The target is a DUF1659 domain-containing protein from Alicyclobacillus.

Target sequence: MAQVTPISRVLQLQFQNGTTSTGAPKLKNRSYTHVSPTATDDDVLAIGQALAGLSADTLFQIARIDATGLNA

Starting minibinder sequence: DVAARIVANVFGSAELRRVMRKVLRKLKAGDPDRVSLTDIIREVKKEAKKVKDPTNKAHLLAFIALLEKVAGD

Predicted structure:
Amino acid sequence: MAQVTPISRVLQLQFQNGTTSTGAPKLKNRSYTHVSPTATDDDVLAIGQALAGLSADTLFQIARIDATGLNA
Amino acid sequence: DVAARIVANVFGSAELRRVMRKVLRKLKAGDPDRVSLTDIIREVKKEAKKVKDPTNKAHLLAFIALLEKVAGD
């Protein structure tokens, strides 16, 4: 049975930086590393919203990106 | 919710918004696309020592505690 271990959690903020020639949003990412695996989603979201509020860019999405290890 | 109130108190202060922008500008000079929450905590703690207004200092210390709750290795 595979062992499942957390490697990392990253808070990613995506901001819209204009539009492409076809009208799609141009996105830029800001990643904030070292999110605790025990942090609640509510607290992570609150931090993401705080950090987004410091930018003049339009927030497109807040995401939590998890990397998980699989070992034999 | 406590986390939302902590964030609102910091963002309600022009001084604390300037502190946070200063911290992020410094850390983004190294890598503009990836910043460590643990580095943010370290720098915000340095700035908190400089904050003289007791209300803003208390708000910033509460924000540090929230960051420490969210951050890990």

All structures and effects of sequence changes described here are computational predictions, not measurements.

The first design carries V35I in the binder's strand, where valine rests against target Y32 and forms backbone hydrogen bonds with target S31 and T33. The substitution is predicted to be neutral, and the starting sequence remains the baseline. Isoleucine makes the same contacts, probably because both side chains are β-branched and suit an extended strand.

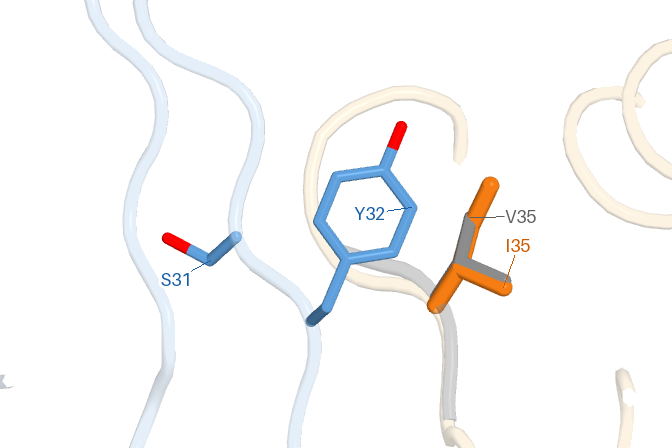
V35I beside target S31 and Y32, with the old side chain in gray, the new one in orange and target residues in blue. The close-ups each come from a single predicted structure, whose polar contacts are dashed; some don't hold up in repeat predictions, and the text doesn't count them.

K69A removes a lysine in the binder's fourth helix that lies against target D43 and forms a salt bridge with it. The modelled interface is about as good as before, and lysine is retained. Alanine only grazes target A39, while binder P32 gains a backbone hydrogen bond to target R30. The salt bridge appears dispensable.

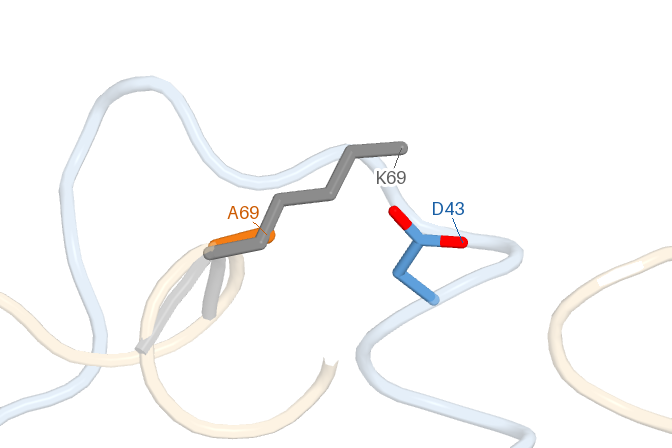
K69A beside target D43.

D73Q replaces the binder's C-terminal aspartate, which makes only marginal contact with target H34. This substitution is predicted to stabilize the complex and enters the baseline. Glutamine has no steady partner on the target. Elsewhere, binder A3 meets target D43, while binder L37 and V70 lose contact with target Y32 and I47, respectively, and binder G72 loses its backbone hydrogen bond to target H34. These contacts do not explain the gain.

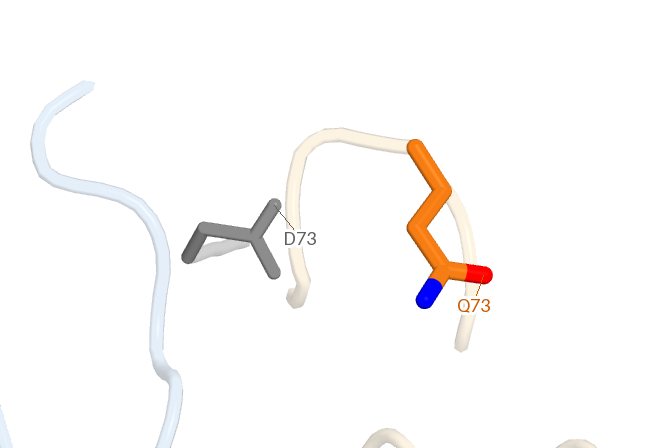
D73Q, with the old binder laid onto the new pose and no target residue close enough to draw.

On this background, L24R puts a charged residue in the binder's second helix, where leucine contacts target L51. Affinity is expected to stay about the same, so the baseline stands. Arginine lies against target L54 and hydrogen-bonds to its backbone. Binder R21 gives up its own packing against that leucine, and binder F63 reaches target A50, so gains and losses may roughly cancel.

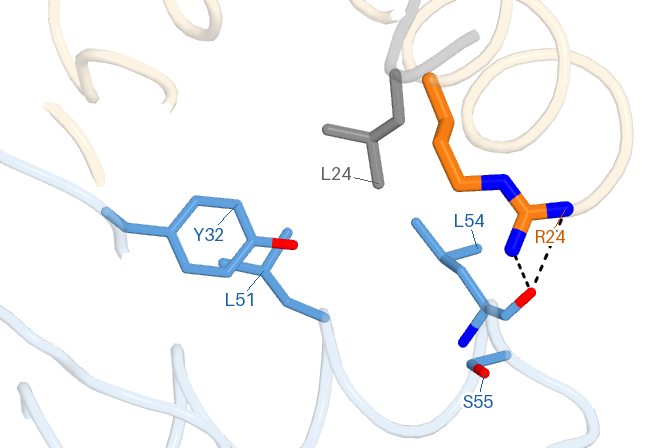
L24R with target Y32, L51, L54 and S55.

In the binder's fourth helix, L66K replaces a leucine that sits against target D43 and I47. The change is predicted to be neutral and is set aside. Lysine keeps both contacts, plausibly through its long aliphatic stem, and adds a salt bridge to target D43 without evident benefit. Binder L37 regains target Y32, while binder A3 leaves target D43.

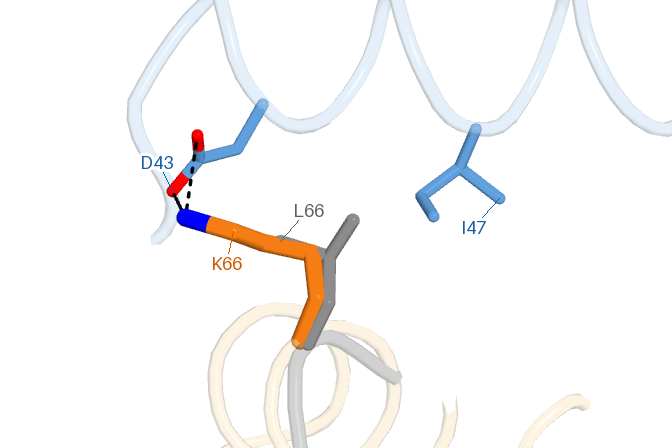
L66K with target D43 and I47.

D33N removes the charge from a binder loop residue that forms a salt bridge with target R30 and a backbone hydrogen bond with target S31. It is expected neither to help nor to hurt, and aspartate stays. Asparagine preserves the backbone bond and hydrogen-bonds to target R30, suggesting that a negative charge is unnecessary here.

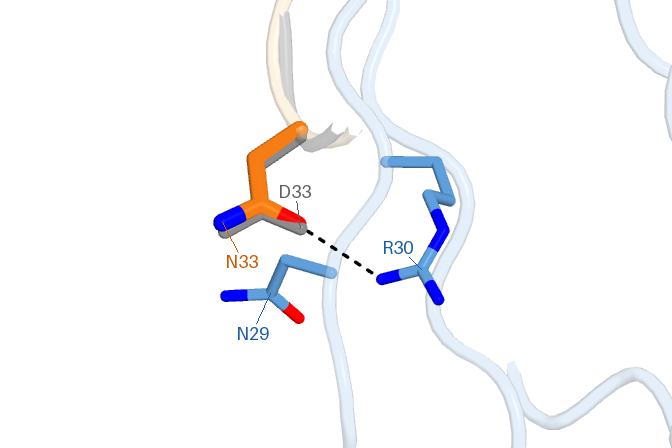
D33N near target N29 and R30.

The next design, R34K, exchanges basic residues in the binder's strand, where arginine only brushes target S31 and T33. Predicted stability is essentially unchanged, and the substitution is not carried forward. Lysine settles against target T33, but the two long, flexible side chains seem interchangeable at this position.

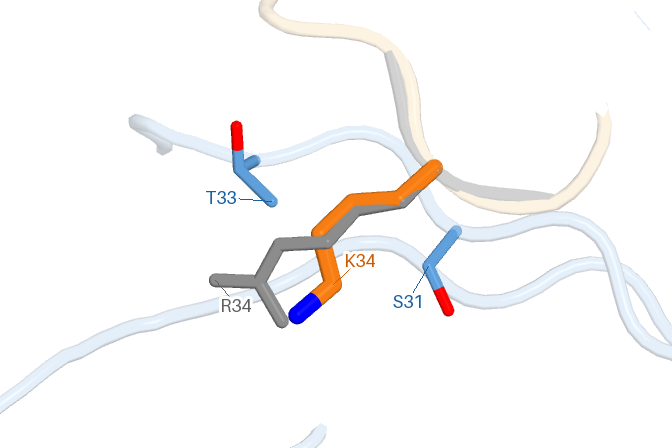
R34K beside target S31 and T33.

F11L alters the binder's first helix, where phenylalanine covers target A50, G53 and L54. The substitution is expected to enhance affinity and joins D73Q in the baseline. Leucine touches the same residues, while binder L37, F63 and V70 gain contacts with target Y32, A50 and V44, respectively, and binder A3 loses target D43. A smaller hydrophobic side chain may fit this part of the target helix better, letting the rest of the binder settle against the target.

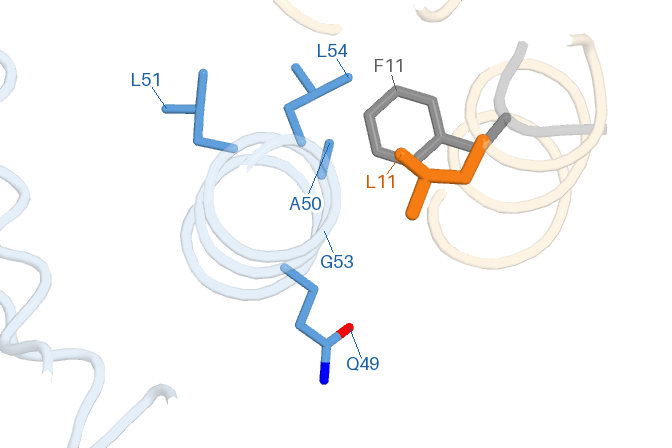
F11L with target Q49, A50, L51, G53 and L54.

F63L makes the same exchange in the binder's fourth helix, where the aromatic ring rests on target I47 and A50. Here the predicted effect is neutral, and phenylalanine is kept. Leucine scarcely reaches target I47. Binder L66, L67 and V70 also contact that isoleucine in the baseline, which may make the ring expendable.

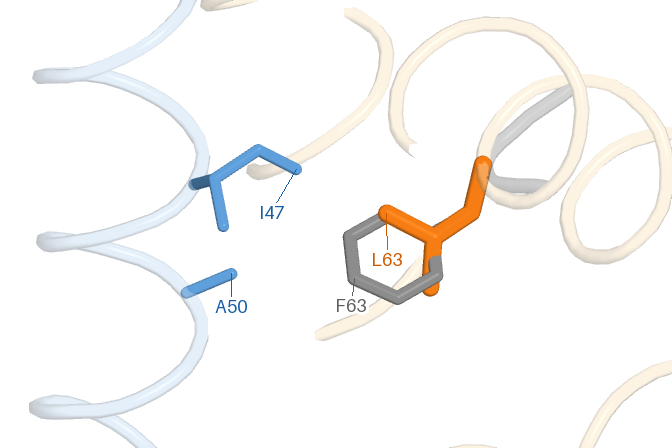
F63L with target I47 and A50.

Further along that helix, V70F enlarges a valine that contacts target D43, V44 and I47 and forms a backbone hydrogen bond with target S36. The substitution is predicted to destabilize the complex strongly and is rejected. Phenylalanine keeps those interactions and also reaches the target's L11, V35 and A39. However, binder T38, F63 and L66 lose their contacts with target H34, I47 and D43, respectively. The ring probably acts as a wedge, gaining contacts of its own while displacing other parts of the interface.

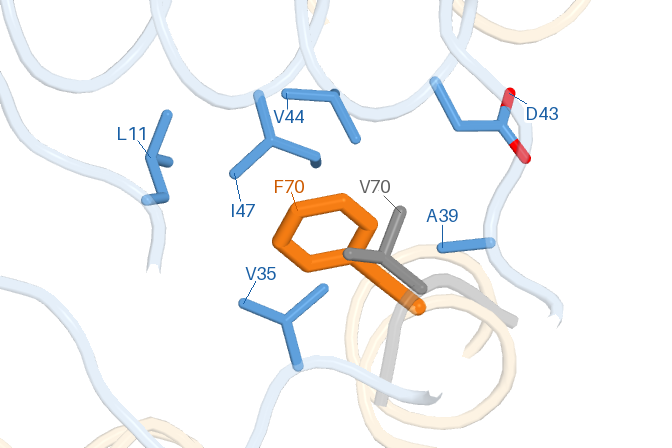
V70F among target L11, V35, A39, D43, V44 and I47.

N56D introduces a negative charge in the binder's fourth helix, at an asparagine with no persistent target contact. The modelled interface neither improves nor deteriorates, leaving the baseline as it is. Aspartate also finds no partner, consistent with a position outside the binding surface.

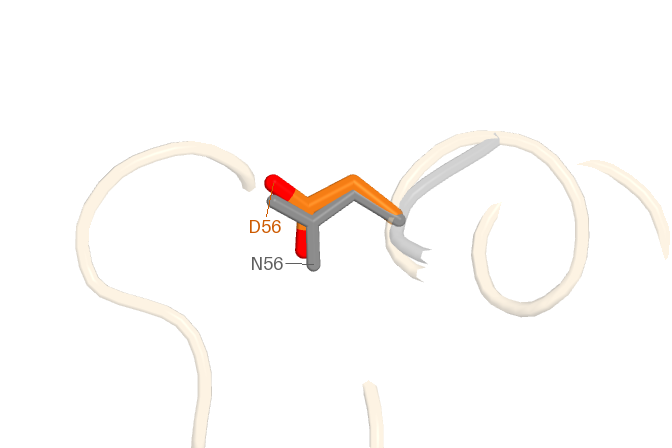
N56D, with no target residue near enough to draw.

L24Y places an aromatic residue in the binder's second helix, replacing the leucine that touches target L51. This design is predicted to be deleterious and is not adopted. Tyrosine lies against target R30 and Y32 and hydrogen-bonds to the arginine. Binder A3 gains target D43, but binder L11 and R17 both lose target L54, and binder T38 loses target H34. Since arginine at position 24 also leaves target L51 without penalty, the likelier cause is that the rigid ring disturbs packing elsewhere, particularly around target L54.

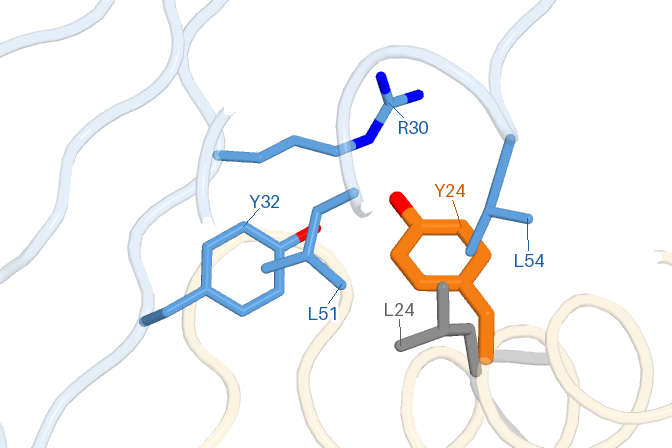
L24Y with target R30, Y32, L51 and L54.

L66F brings an aromatic ring to the binder position where leucine meets target D43 and I47. Little change in affinity is expected, and leucine remains. Phenylalanine holds both contacts and adds target A46, whereas binder L37, F63 and K69 no longer rest against target Y32, I47 and D43, respectively. Together with L66K, this suggests a position that accepts varied side chains with enough nonpolar surface.

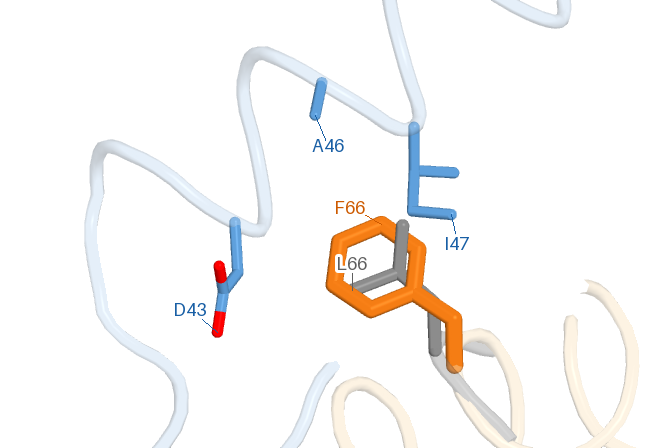
L66F with target D43, A46 and I47.

K28R changes a lysine in the binder's second helix that lies near target R30, another positive charge. The substitution is predicted to be neutral and is not retained. Arginine leans on target R30 and hydrogen-bonds to target Y32, but the like charges remain close, which may offset the added contacts.

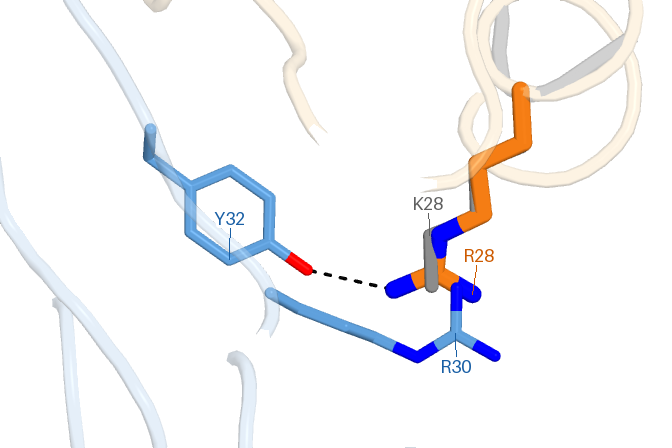
K28R beside target R30 and Y32.

D33A shortens the binder's loop aspartate, which in the current baseline keeps its backbone hydrogen bond to target S31 but has no salt bridge to target R30. The complex is predicted to be about equally stable, and the baseline is unchanged. Alanine makes the same backbone bond. As with D33N, the position appears to contribute mainly through its main chain.

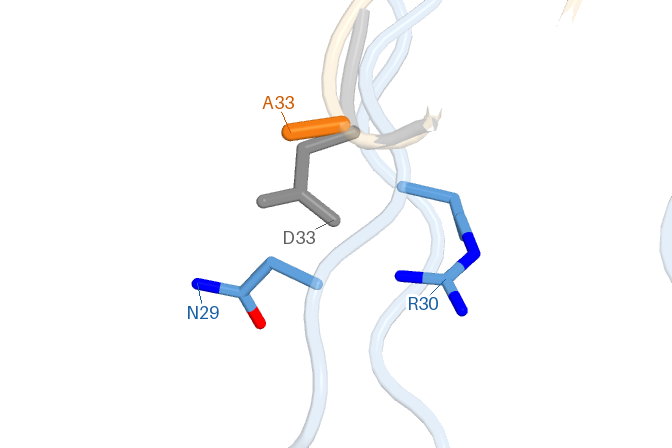
D33A near target N29 and R30.

V35I is now applied to the baseline containing F11L and D73Q, where binder V35 still contacts target Y32 and pairs with the backbone of target S31 and T33. The prediction is again neutral, and valine stays. Isoleucine reproduces these interactions, so its extra carbon seems to offer nothing in either background.

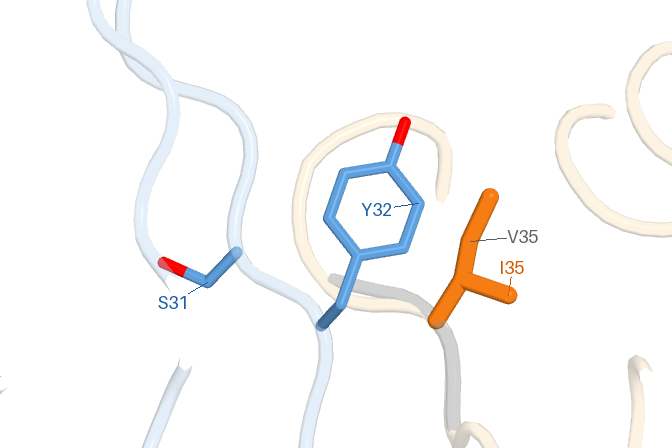
V35I with target S31 and Y32.

V35P replaces the same valine, with its Y32 contact and S31 and T33 backbone bonds on the target, by a residue lacking an amide hydrogen. Expected affinity is about the same, and proline is not adopted. It retains the contact with target Y32 and the bond to T33, but not the bond to S31. Binder D33 and S36 also lose their hydrogen bonds to target S31 and H34, respectively, and binder L37 loses target Y32. The contacts do not explain why these losses are tolerated.

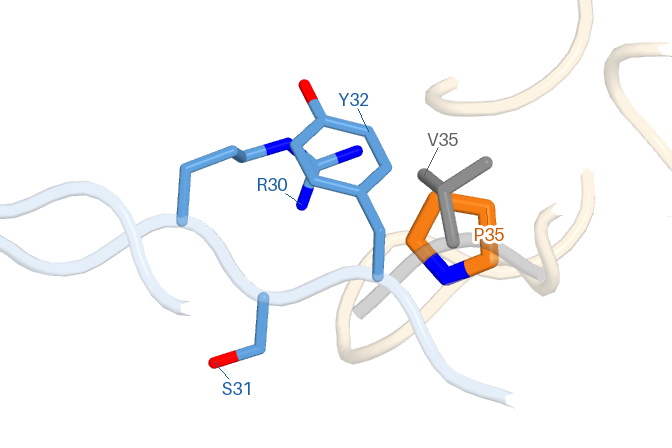
V35P with target R30, S31 and Y32.

The best design of the series combines F11L and D73Q. Its interface is modelled with confidence, and it is predicted to form a far more favorable complex than the starting design.

Final sequence: DVAARIVANVLGSAELRRVMRKVLRKLKAGDPDRVSLTDIIREVKKEAKKVKDPTNKAHLLAFIALLEKVAGQ

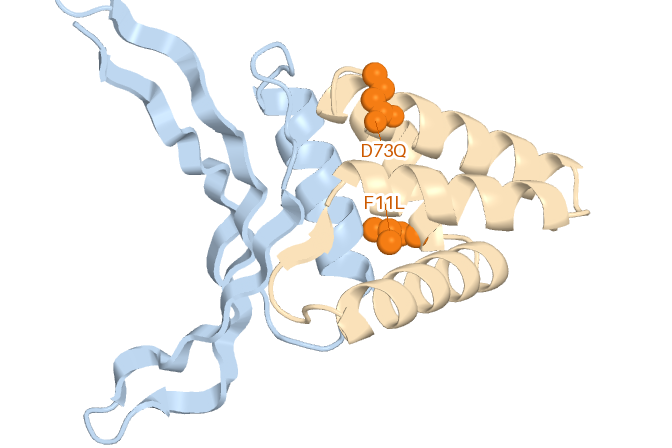
The final complex, with the target in pale blue, the binder in pale orange and the side chains that differ from the start, L11 and Q73, as orange spheres.

Overall, the predictions favor a binder that covers the target's helical face from D43 to L54 with well-fitted hydrophobic side chains. Binder V7 and L11 lie over target A50, with leucine preferred to phenylalanine at position 11. Binder L11, R17, M20 and R21 surround target L54, and binder L24 meets target L51. Binder F63, L66, L67 and V70 gather around target I47, where position 63 also accepts leucine and position 66 lysine or phenylalanine. Alongside this patch, binder residues 33 to 37 pair through their backbone with the target strand at S31 and T33, while the nonpolar binder residues V35, L37 and I40 cover target Y32. This segment tolerates every substitution tried in it.

At the binder's C-terminus, the predictions favor glutamine over aspartate, although no direct contact accounts for it. Salt bridges to target D43 or R30 bring no evident advantage. The changes to avoid are bulky aromatic residues at binder position 24 and especially at position 70, where leucine and valine, respectively, are predicted to serve better. At both sites, the ring adds local contacts but appears to compromise the fit of the interface as a whole.